# Ranking antibody variants against Immunity protein 48

The target is Immunity protein 48 from Paenibacillus: MEQLTEITEFADRLFDLIEIPFTETTELERQLIAAFSFGAVMAVAVRDDLDQPQTHALTIAMLMRTFQYSEHQAAAFAHDLIQATDRDHHPTMNAIIHRGINGHYEYVNEEMEDLRQNLLDILNLLSE

The starting antibody Fv, numbered sequentially along each chain: VH: EVQLVQSGAEVKKPGSSVKVSCKASGGTLSNIAVSWVRQAPGQGLEWMGVIVSFAFYTDYAQKFQGRVTITADESTSTAYMELSSLRSEDTAVYYCARLKKIDNKLIIFYWGQGTLVTVSS VL: NFMLTQPHSVSESPGKTVTISCTRSSGSITSNSVQWYQQRPGSAPTTVIYRNSDRLSGVPDRFSGSIDSSSNSASLTISGLKTEDEADYYCQSSERNSERMVFGGGTKLTVL

Folding the sequences together gives this model.
Amino acid sequence: MEQLTEITEFADRLFDLIEIPFTETTELERQLIAAFSFGAVMAVAVRDDLDQPQTHALTIAMLMRTFQYSEHQAAAFAHDLIQATDRDHHPTMNAIIHRGINGHYEYVNEEMEDLRQNLLDILNLLSE
Amino acid sequence: EVQLVQSGAEVKKPGSSVKVSCKASGGTLSNIAVSWVRQAPGQGLEWMGVIVSFAFYTDYAQKFQGRVTITADESTSTAYMELSSLRSEDTAVYYCARLKKIDNKLIIFYWGQGTLVTVSS
Amino acid sequence: NFMLTQPHSVSESPGKTVTISCTRSSGSITSNSVQWYQQRPGSAPTTVIYRNSDRLSGVPDRFSGSIDSSSNSASLTISGLKTEDEADYYCQSSERNSERMVFGGGTKLTVL
Repeated sequence: MEQLTEITEFADRLFDLIEIPFTETTELERQLIAAFSFGAVMAVAVRDDLDQPQTHALTIAMLMRTFQYSEHQAAAFAHDLIQATDRDHHPTMNAIIHRGINGHYEYVNEEMEDLRQNLLDILNLLSE
Repeated sequence: EVQLVQSGAEVKKPGSSVKVSCKASGGTLSNIAVSWVRQAPGQGLEWMGVIVSFAFYTDYAQKFQGRVTITADESTSTAYMELSSLRSEDTAVYYCARLKKIDNKLIIFYWGQGTLVTVSS
Repeated sequence: NFMLTQPHSVSESPGKTVTISCTRSSGSITSNSVQWYQQRPGSAPTTVIYRNSDRLSGVPDRFSGSIDSSSNSASLTISGLKTEDEADYYCQSSERNSERMVFGGGTKLTVL
């Protein structure tokens, strides 16, 4: 429960940093921000020695609470995110998750401009 | 400069399926964002759907929901569009279009040469 | 969803200026960016304007795009009209929170 509060506050802050309200984002933007936020779930899971069921439950709860996915959608997306922790399955999504791990470090150390730029780099992957 | 090369023209019977390919050339592209747009003879442009290959994201126009499947293979920089249960009104030129993100919006920058699909009895 | 309405055809003489309109049926034209595409006979479309008014690289500066919020429309303006400008022109936009693209019906430009 305390981990869920930390994760949802992190995810909510991301929308504030890019100054785009949730309701004005596209599904693609939401998936990218959610994958980045899953990086924070991974960081917290390692920090607090959460087991796999706890990590899975935390991921689903974050996806439902912050990203407003249904339980079925959240379970399916959480499965895909967990598979993407294997670099060989989803190399680009894996990289996004790892950027989110660093994003959590930036967040807890109050490096908000670095965090903002880190997230913007993810959102601009297709700009080149 | 990135170029999009599509597979060749097809003649199909009603009720069958067609799968059109769209290969990016002139660079290594692991991040494919492609829309498919068709144009019936003498008609305008009609958006069919989009894929972002590295994300778990596809979307389709309501008109084609259930008949169209858009996929991508990052290893070959190739996108695919498959349209099933073909009818004569599906006769059209099918374009793939490569997207870039500008100000958080996906914008068409490059168009493939088009693939004519003819559906005839 | 919304529709984008364009005149079916426009014509003008070489050297003159033509404006092609693109009117949005519901919601504001300013809620998202407008793109313009040129399609010459027998060819694939090419992008000429994006983000309302930005020209793609290689597009002559005699092509310009604009927005008029009072009429809820976008416009493509071509000055110094040349015979090679004879083509079909399409506007395109989307809902602010969607990647689904809406195309206008297209405008055939004839250069007399």

All structures and binding effects here are computed estimates that only experiments could confirm.

## VH Tyr57 to Phe

The likely effect of VH Tyr57 to Phe is that predicted binding gets neither stronger nor weaker. In CDR-H2, the tyrosine rests against target Glu27 and Leu28. Phenylalanine keeps both contacts and adds target Gln31, so the hydroxyl appears dispensable. The starting sequence remains the working design.

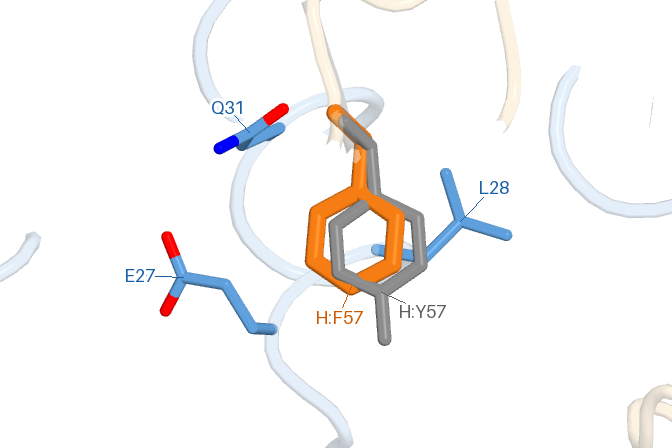
VH Tyr57 to Phe, with the old side chain in gray, the new one in orange, and target Glu27, Leu28 and Gln31 in blue. In every panel, a dashed line is a polar contact in that particular model; the text goes by what most predictions agree on, which may be fewer bonds.

## VH Ala55 to Phe and VH Asn104 to Arg

Together, VH Ala55 to Phe and VH Asn104 to Arg are predicted to strengthen binding greatly. Both original residues only graze the target. In CDR-H2, the new phenylalanine lies against target Leu28, Gln31, Leu32, Ala35, Met93 and Ile96, a mostly hydrophobic helical surface. In CDR-H3, the arginine meets target Ile20, hydrogen bonds to the Glu24 backbone and forms a salt bridge with Glu29.

Meanwhile, VH Lys101 gives up its own bridge to target Glu29, and VH Phe56 loses contact with target Phe77 and a backbone hydrogen bond to Gln31. This variant cannot tell us which mutation earns the gain, and both enter the working design.

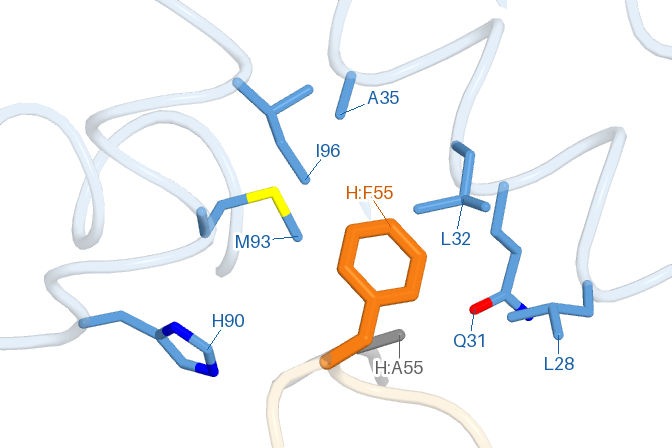
VH Ala55 to Phe among target Leu28, Gln31, Leu32, Ala35, His90, Met93 and Ile96.

## VL Asn97 to Ser

Carrying VL Asn97 to Ser, the antibody is expected to bind more weakly than the working design. This CDR-L3 asparagine hydrogen bonds to the backbone of target Thr23 and leans on Glu24. Serine is probably too short to do either, and VL Glu99 also loses part of its hold nearby. Asparagine stays.

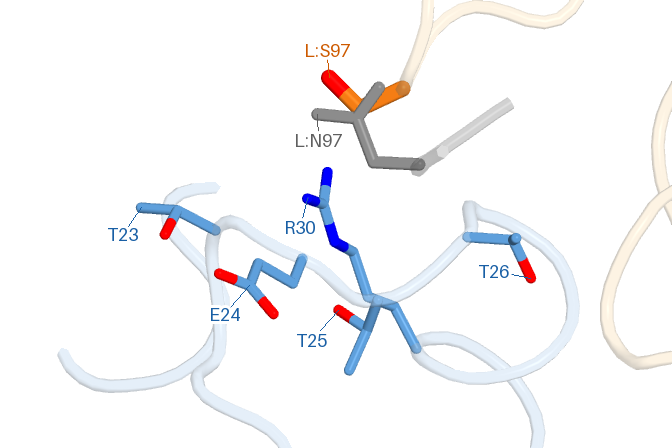
VL Asn97 to Ser beside target Thr23, Glu24, Thr25, Thr26 and Arg30.

## VH Tyr57 to Trp

In the modelled complex, the VH Tyr57 to Trp variant binds about as favorably as the working design. Both rings contact target Glu27, Leu28 and Gln31. The site seems to have room for the larger indole but offers it no new partner, and the mutation is not kept.

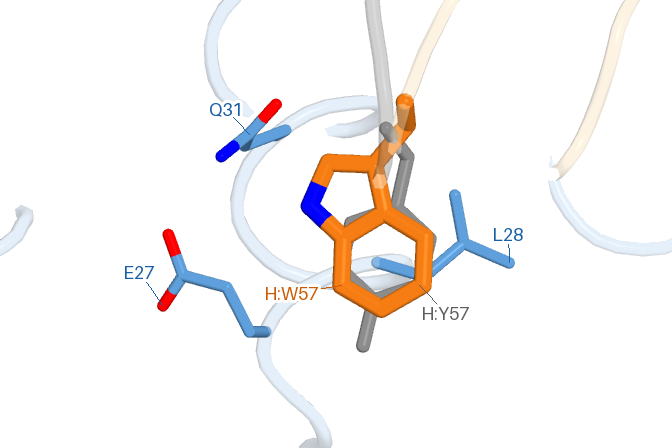
VH Tyr57 to Trp with target Glu27, Leu28 and Gln31.

## VL Arg96 to Asp

The predicted effect of VL Arg96 to Asp is that binding gets weaker. Arginine extends from CDR-L3 to form a salt bridge with target Glu24, whereas aspartate makes no lasting contact. A short, negative side chain is presumably a poor partner for that glutamate. VL Glu99 loses its hydrogen bonds too, and the working design keeps arginine.

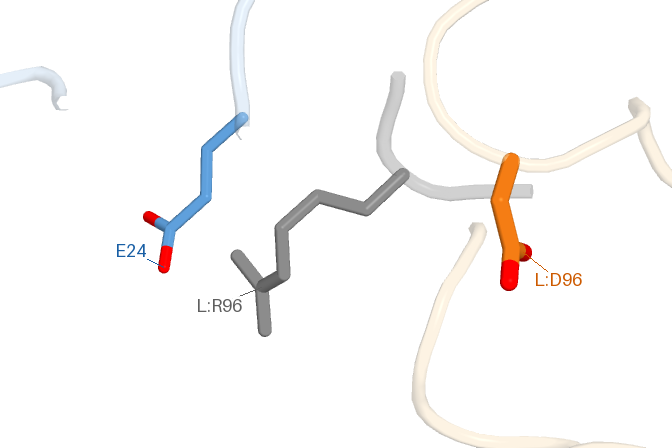
VL Arg96 to Asp with target Glu24.

## VL Glu99 to Gln

In CDR-L3, VL Glu99 to Gln is predicted to weaken binding sharply. Glutamate nestles against target Thr26 and Leu28, hydrogen bonding to the threonine and to the leucine's backbone. Glutamine, though nearly the same shape, only brushes them. A target helix begins here, and exposed backbone NH groups at helix starts favor a negative partner, which may explain the need for a carboxylate. Glutamate stays.

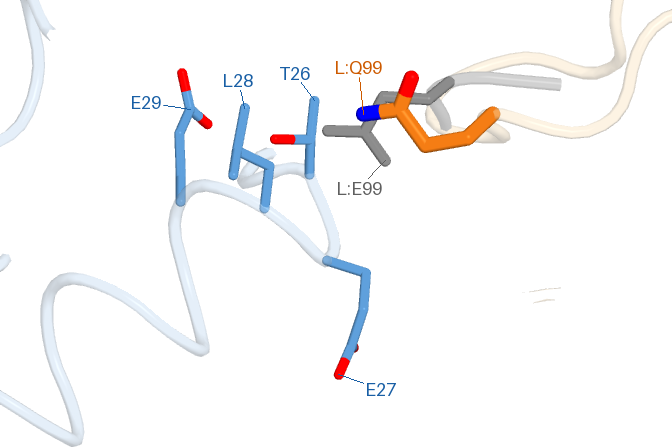
VL Glu99 to Gln near target Thr26, Glu27, Leu28 and Glu29.

## VH Lys101 to Ser

With VH Lys101 to Ser, the antibody is expected to be a weaker binder than the working design. The CDR-H3 lysine hydrogen bonds to the backbone of target Leu123 and touches Leu126. Serine keeps the latter contact and makes backbone hydrogen bonds with target Leu126 and Ser127, but misses Leu123. Lysine's reach may be what matters, although CDR-L3 also loses contacts. Lysine is retained.

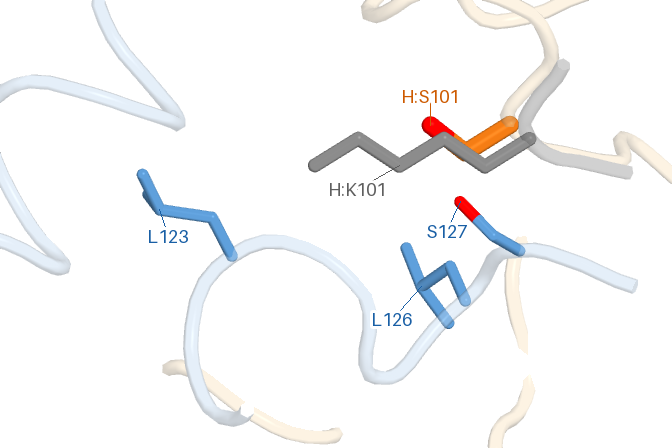
VH Lys101 to Ser beside target Leu123, Leu126 and Ser127.

## VH Phe54 to Ser

As modelled, the VH Phe54 to Ser variant binds about as favorably as the working design. The CDR-H2 ring covers target Thr92, Leu125 and Leu126, while serine reaches only the threonine. The contacts do not explain why losing the leucines costs so little, a reminder that visible packing need not contribute much. The working design is unchanged.

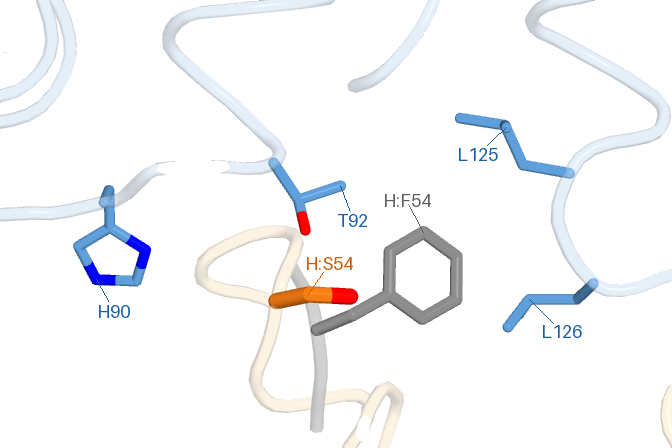
VH Phe54 to Ser with target His90, Thr92, Leu125 and Leu126.

## VL Glu99 to Trp

The expected effect of VL Glu99 to Trp is that binding gets much weaker. No reliable arrangement of the complex emerges, so the new contacts are unknown. A bulky, neutral indole probably cannot replace the carboxylate's hydrogen bonds to target Thr26 and the Leu28 backbone. The mutation is dropped.

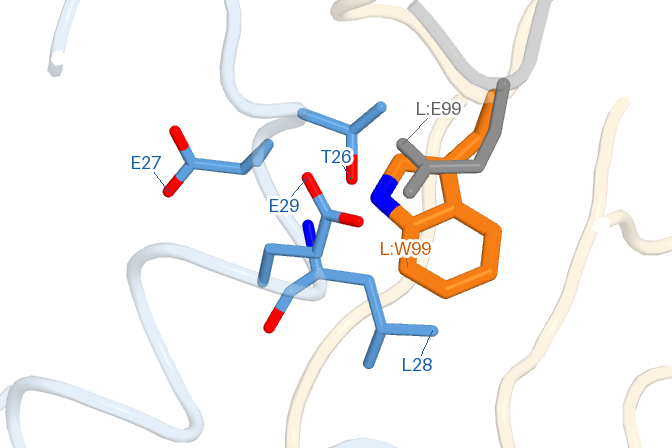
VL Glu99 to Trp, superimposed on the earlier design's pose, with target Thr26, Glu27, Leu28 and Glu29.

## VH Phe55 to Tyr

In CDR-H2, VH Phe55 to Tyr is computed to weaken binding. Tyrosine still meets target Leu28, Leu32, Met93 and Ile96, but loses Gln31 and Ala35. Its hydroxyl gains no hydrogen bond to the target, so the extra bulk and polarity may sit poorly on this greasy surface. Tyrosine is not adopted.

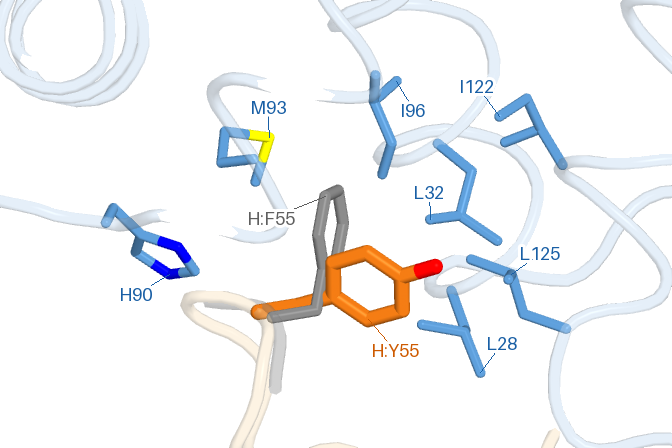
VH Phe55 to Tyr among target Leu28, Leu32, His90, Met93, Ile96, Ile122 and Leu125.

## VH Tyr57 to His

Carrying VH Tyr57 to His, the antibody is predicted to bind more weakly than the working design. Histidine adds a hydrogen bond to target Gln31 and stays against Glu27, but no longer covers Leu28. Tyrosine, phenylalanine and tryptophan all reach that leucine, suggesting that hydrophobic contact is worth more here than the new bond. Histidine is set aside.

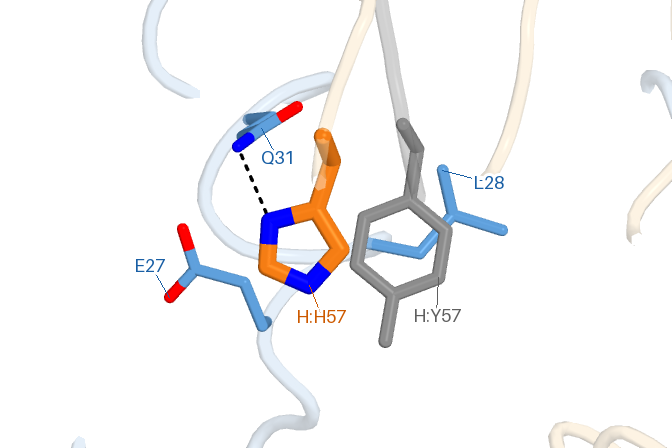
VH Tyr57 to His with target Glu27, Leu28 and Gln31.

## VH Asn31 to Leu

In the modelled complex, the VH Asn31 to Leu variant binds more favorably than the working design. Either side chain at this CDR-H1 position only skims target Leu126, though VH Lys101 gains a hydrogen bond between its backbone and that of target Glu128. A nonpolar residue may suit the neighboring leucine, but direct contacts do not explain the gain. The mutation joins the working design.

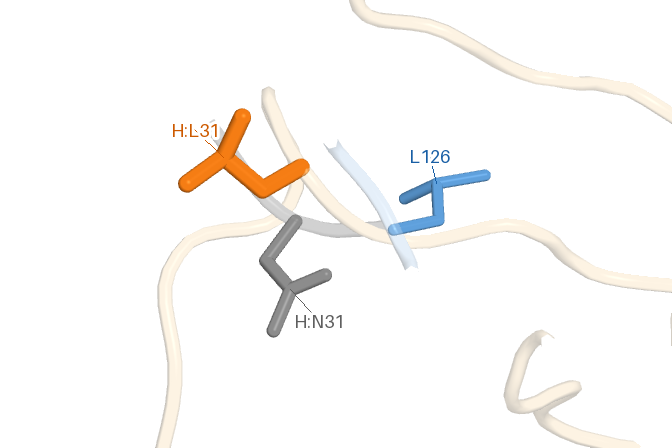
VH Asn31 to Leu beside target Leu126.

## VL Ser98 to Arg

The predicted effect of VL Ser98 to Arg is that binding gets far weaker. Neither residue makes much contact: serine lies near target Thr26, and arginine near target Glu27. Within CDR-L3, however, VL Glu99 loses its hydrogen bond to target Thr26, and VL Asn97 trades contact with target Glu24 for a backbone bond to Glu27. The large cation may shift the loop, so serine stays.

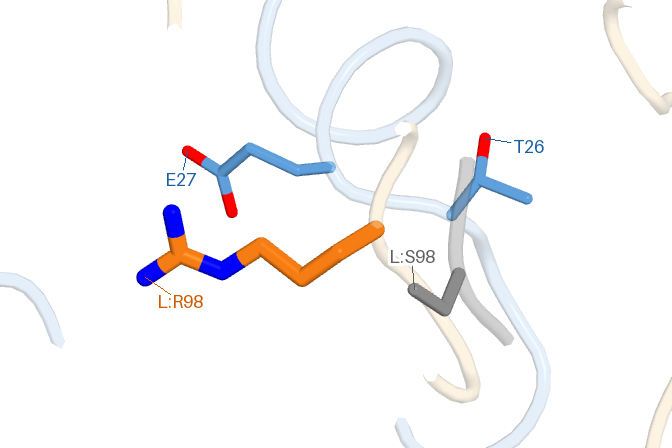
VL Ser98 to Arg with target Thr26 and Glu27.

## VH Tyr57 to Phe in the current working design

Made in this background, VH Tyr57 to Phe is predicted to strengthen binding. Both rings touch target Glu27, Leu28 and Gln31, so the contacts offer no explanation. The same mutation is neutral in the starting design, which suggests that its value depends on the surrounding sequence. Phenylalanine is carried forward.

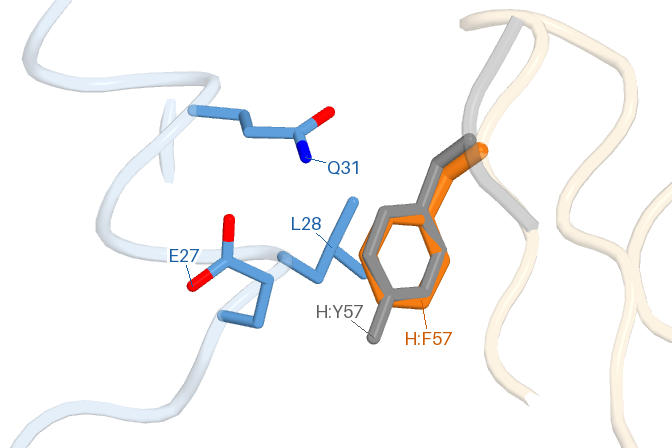
VH Tyr57 to Phe beside target Glu27, Leu28 and Gln31.

## VL Glu99 to Tyr

With VL Glu99 to Tyr, the antibody is expected to be a much weaker binder than the working design. Tyrosine contacts target Glu27, Leu28 and Gln31, hydrogen bonding to Gln31 and the Leu28 backbone. Yet the bond to target Thr26 disappears, and VH Val52 comes away from target Leu28 and Leu126. As with glutamine and tryptophan, the missing carboxylate is a plausible cause. Glutamate is retained.

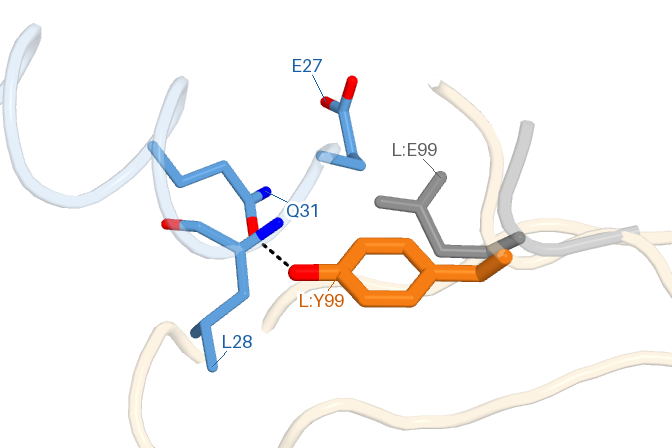
VL Glu99 to Tyr, with the old binder superimposed on the new pose, near target Glu27, Leu28 and Gln31.

## VL Asn97 to Phe

As modelled, the VL Asn97 to Phe variant binds far less favorably than the working design. The ring still touches target Glu24 but loses the hydrogen bond to the Thr23 backbone, and the salt bridge from VL Arg96 to target Glu24 breaks. Taken with serine, this suggests that the position needs a polar group at asparagine's length. Asparagine stays.

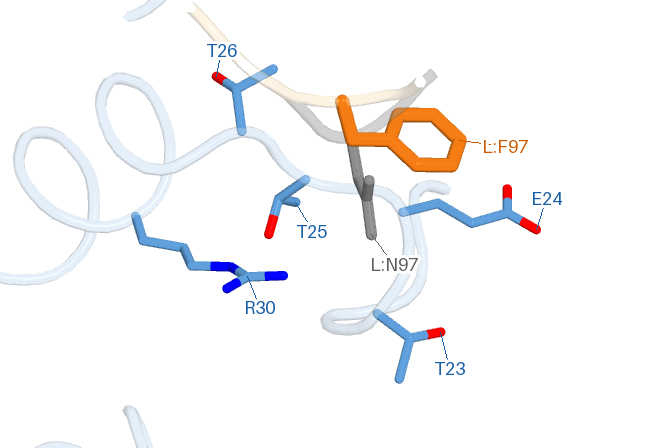
VL Asn97 to Phe beside target Thr23, Glu24, Thr25, Thr26 and Arg30.

## VH Phe55 to Ala

The computed effect of VH Phe55 to Ala is that binding gets stronger. Alanine gives up target Ala35, Met93 and Ile96, but keeps Leu32 and hydrogen bonds through its backbone to Gln31. VH Leu31, Ala33 and Phe54 gain contacts with target Leu125, Leu126 and Ile96, respectively, although VH Arg98 loses a salt bridge to target Glu128.

Removing the ring may let the surrounding loops settle closer. It also points to VH Arg104 as the source of the earlier paired gain, though the background has changed and that mutation is never tested alone. Alanine returns to the working design.

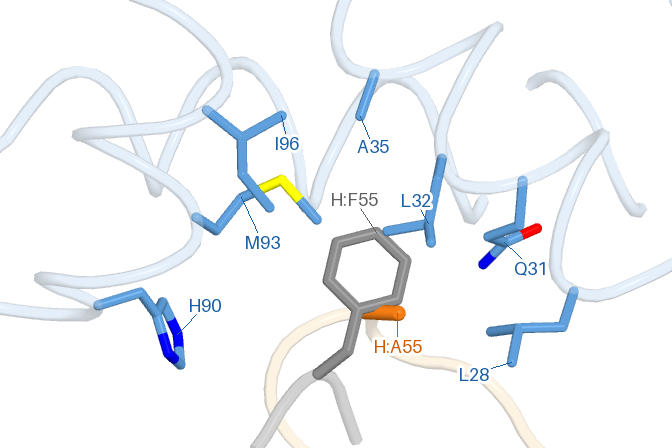
VH Phe55 to Ala among target Leu28, Gln31, Leu32, Ala35, His90, Met93 and Ile96.

## The resulting design

The best design overall carries VH Asn31 to Leu, VH Tyr57 to Phe and VH Asn104 to Arg. It is predicted to bind far better than the start, with a confidently modelled interface.

Its sequence: VH: EVQLVQSGAEVKKPGSSVKVSCKASGGTLSLIAVSWVRQAPGQGLEWMGVIVSFAFFTDYAQKFQGRVTITADESTSTAYMELSSLRSEDTAVYYCARLKKIDRKLIIFYWGQGTLVTVSS VL: NFMLTQPHSVSESPGKTVTISCTRSSGSITSNSVQWYQQRPGSAPTTVIYRNSDRLSGVPDRFSGSIDSSSNSASLTISGLKTEDEADYYCQSSERNSERMVFGGGTKLTVL

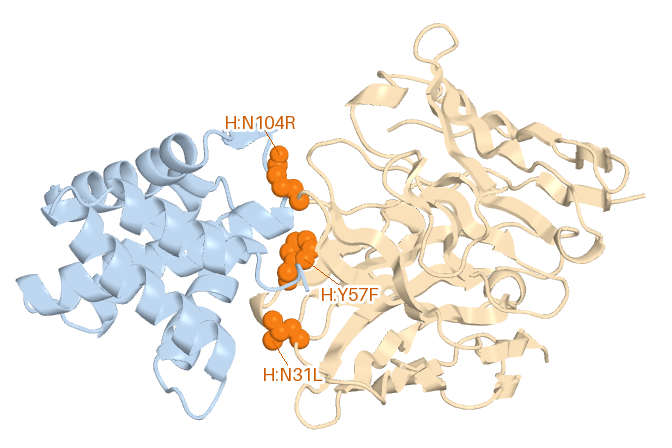
The whole final complex, with the target in pale blue, the binder in pale orange and side chains that differ from the start as orange spheres.

## What this target wants from a binder

Along target Thr23 to Glu29, the predictions favor precisely placed polar groups: the carboxylate of VL Glu99 at the helix start, the amide of VL Asn97 at the target Thr23 backbone, and the positive charge of VL Arg96 opposite target Glu24. VH Arg104 probably helps by pairing with target Glu29.

Elsewhere, they favor a hydrophobic ring, VH Phe57, over target Leu28 and a small residue, VH Ala55, beside target Gln31 and Leu32. Near the target's C-terminus, they prefer the long VH Lys101 and the nonpolar VH Leu31. VH Val52 and Phe56 also line the interface but are untested, while VH Phe54 tolerates serine.

The predictions argue most strongly against removing the charge of VL Glu99 or putting bulky residues in place of VL Asn97 and Ser98. They also disfavor reversing the charge of VL Arg96, shortening VL Asn97 or VH Lys101, and placing histidine at VH position 57 or an aromatic ring at VH position 55.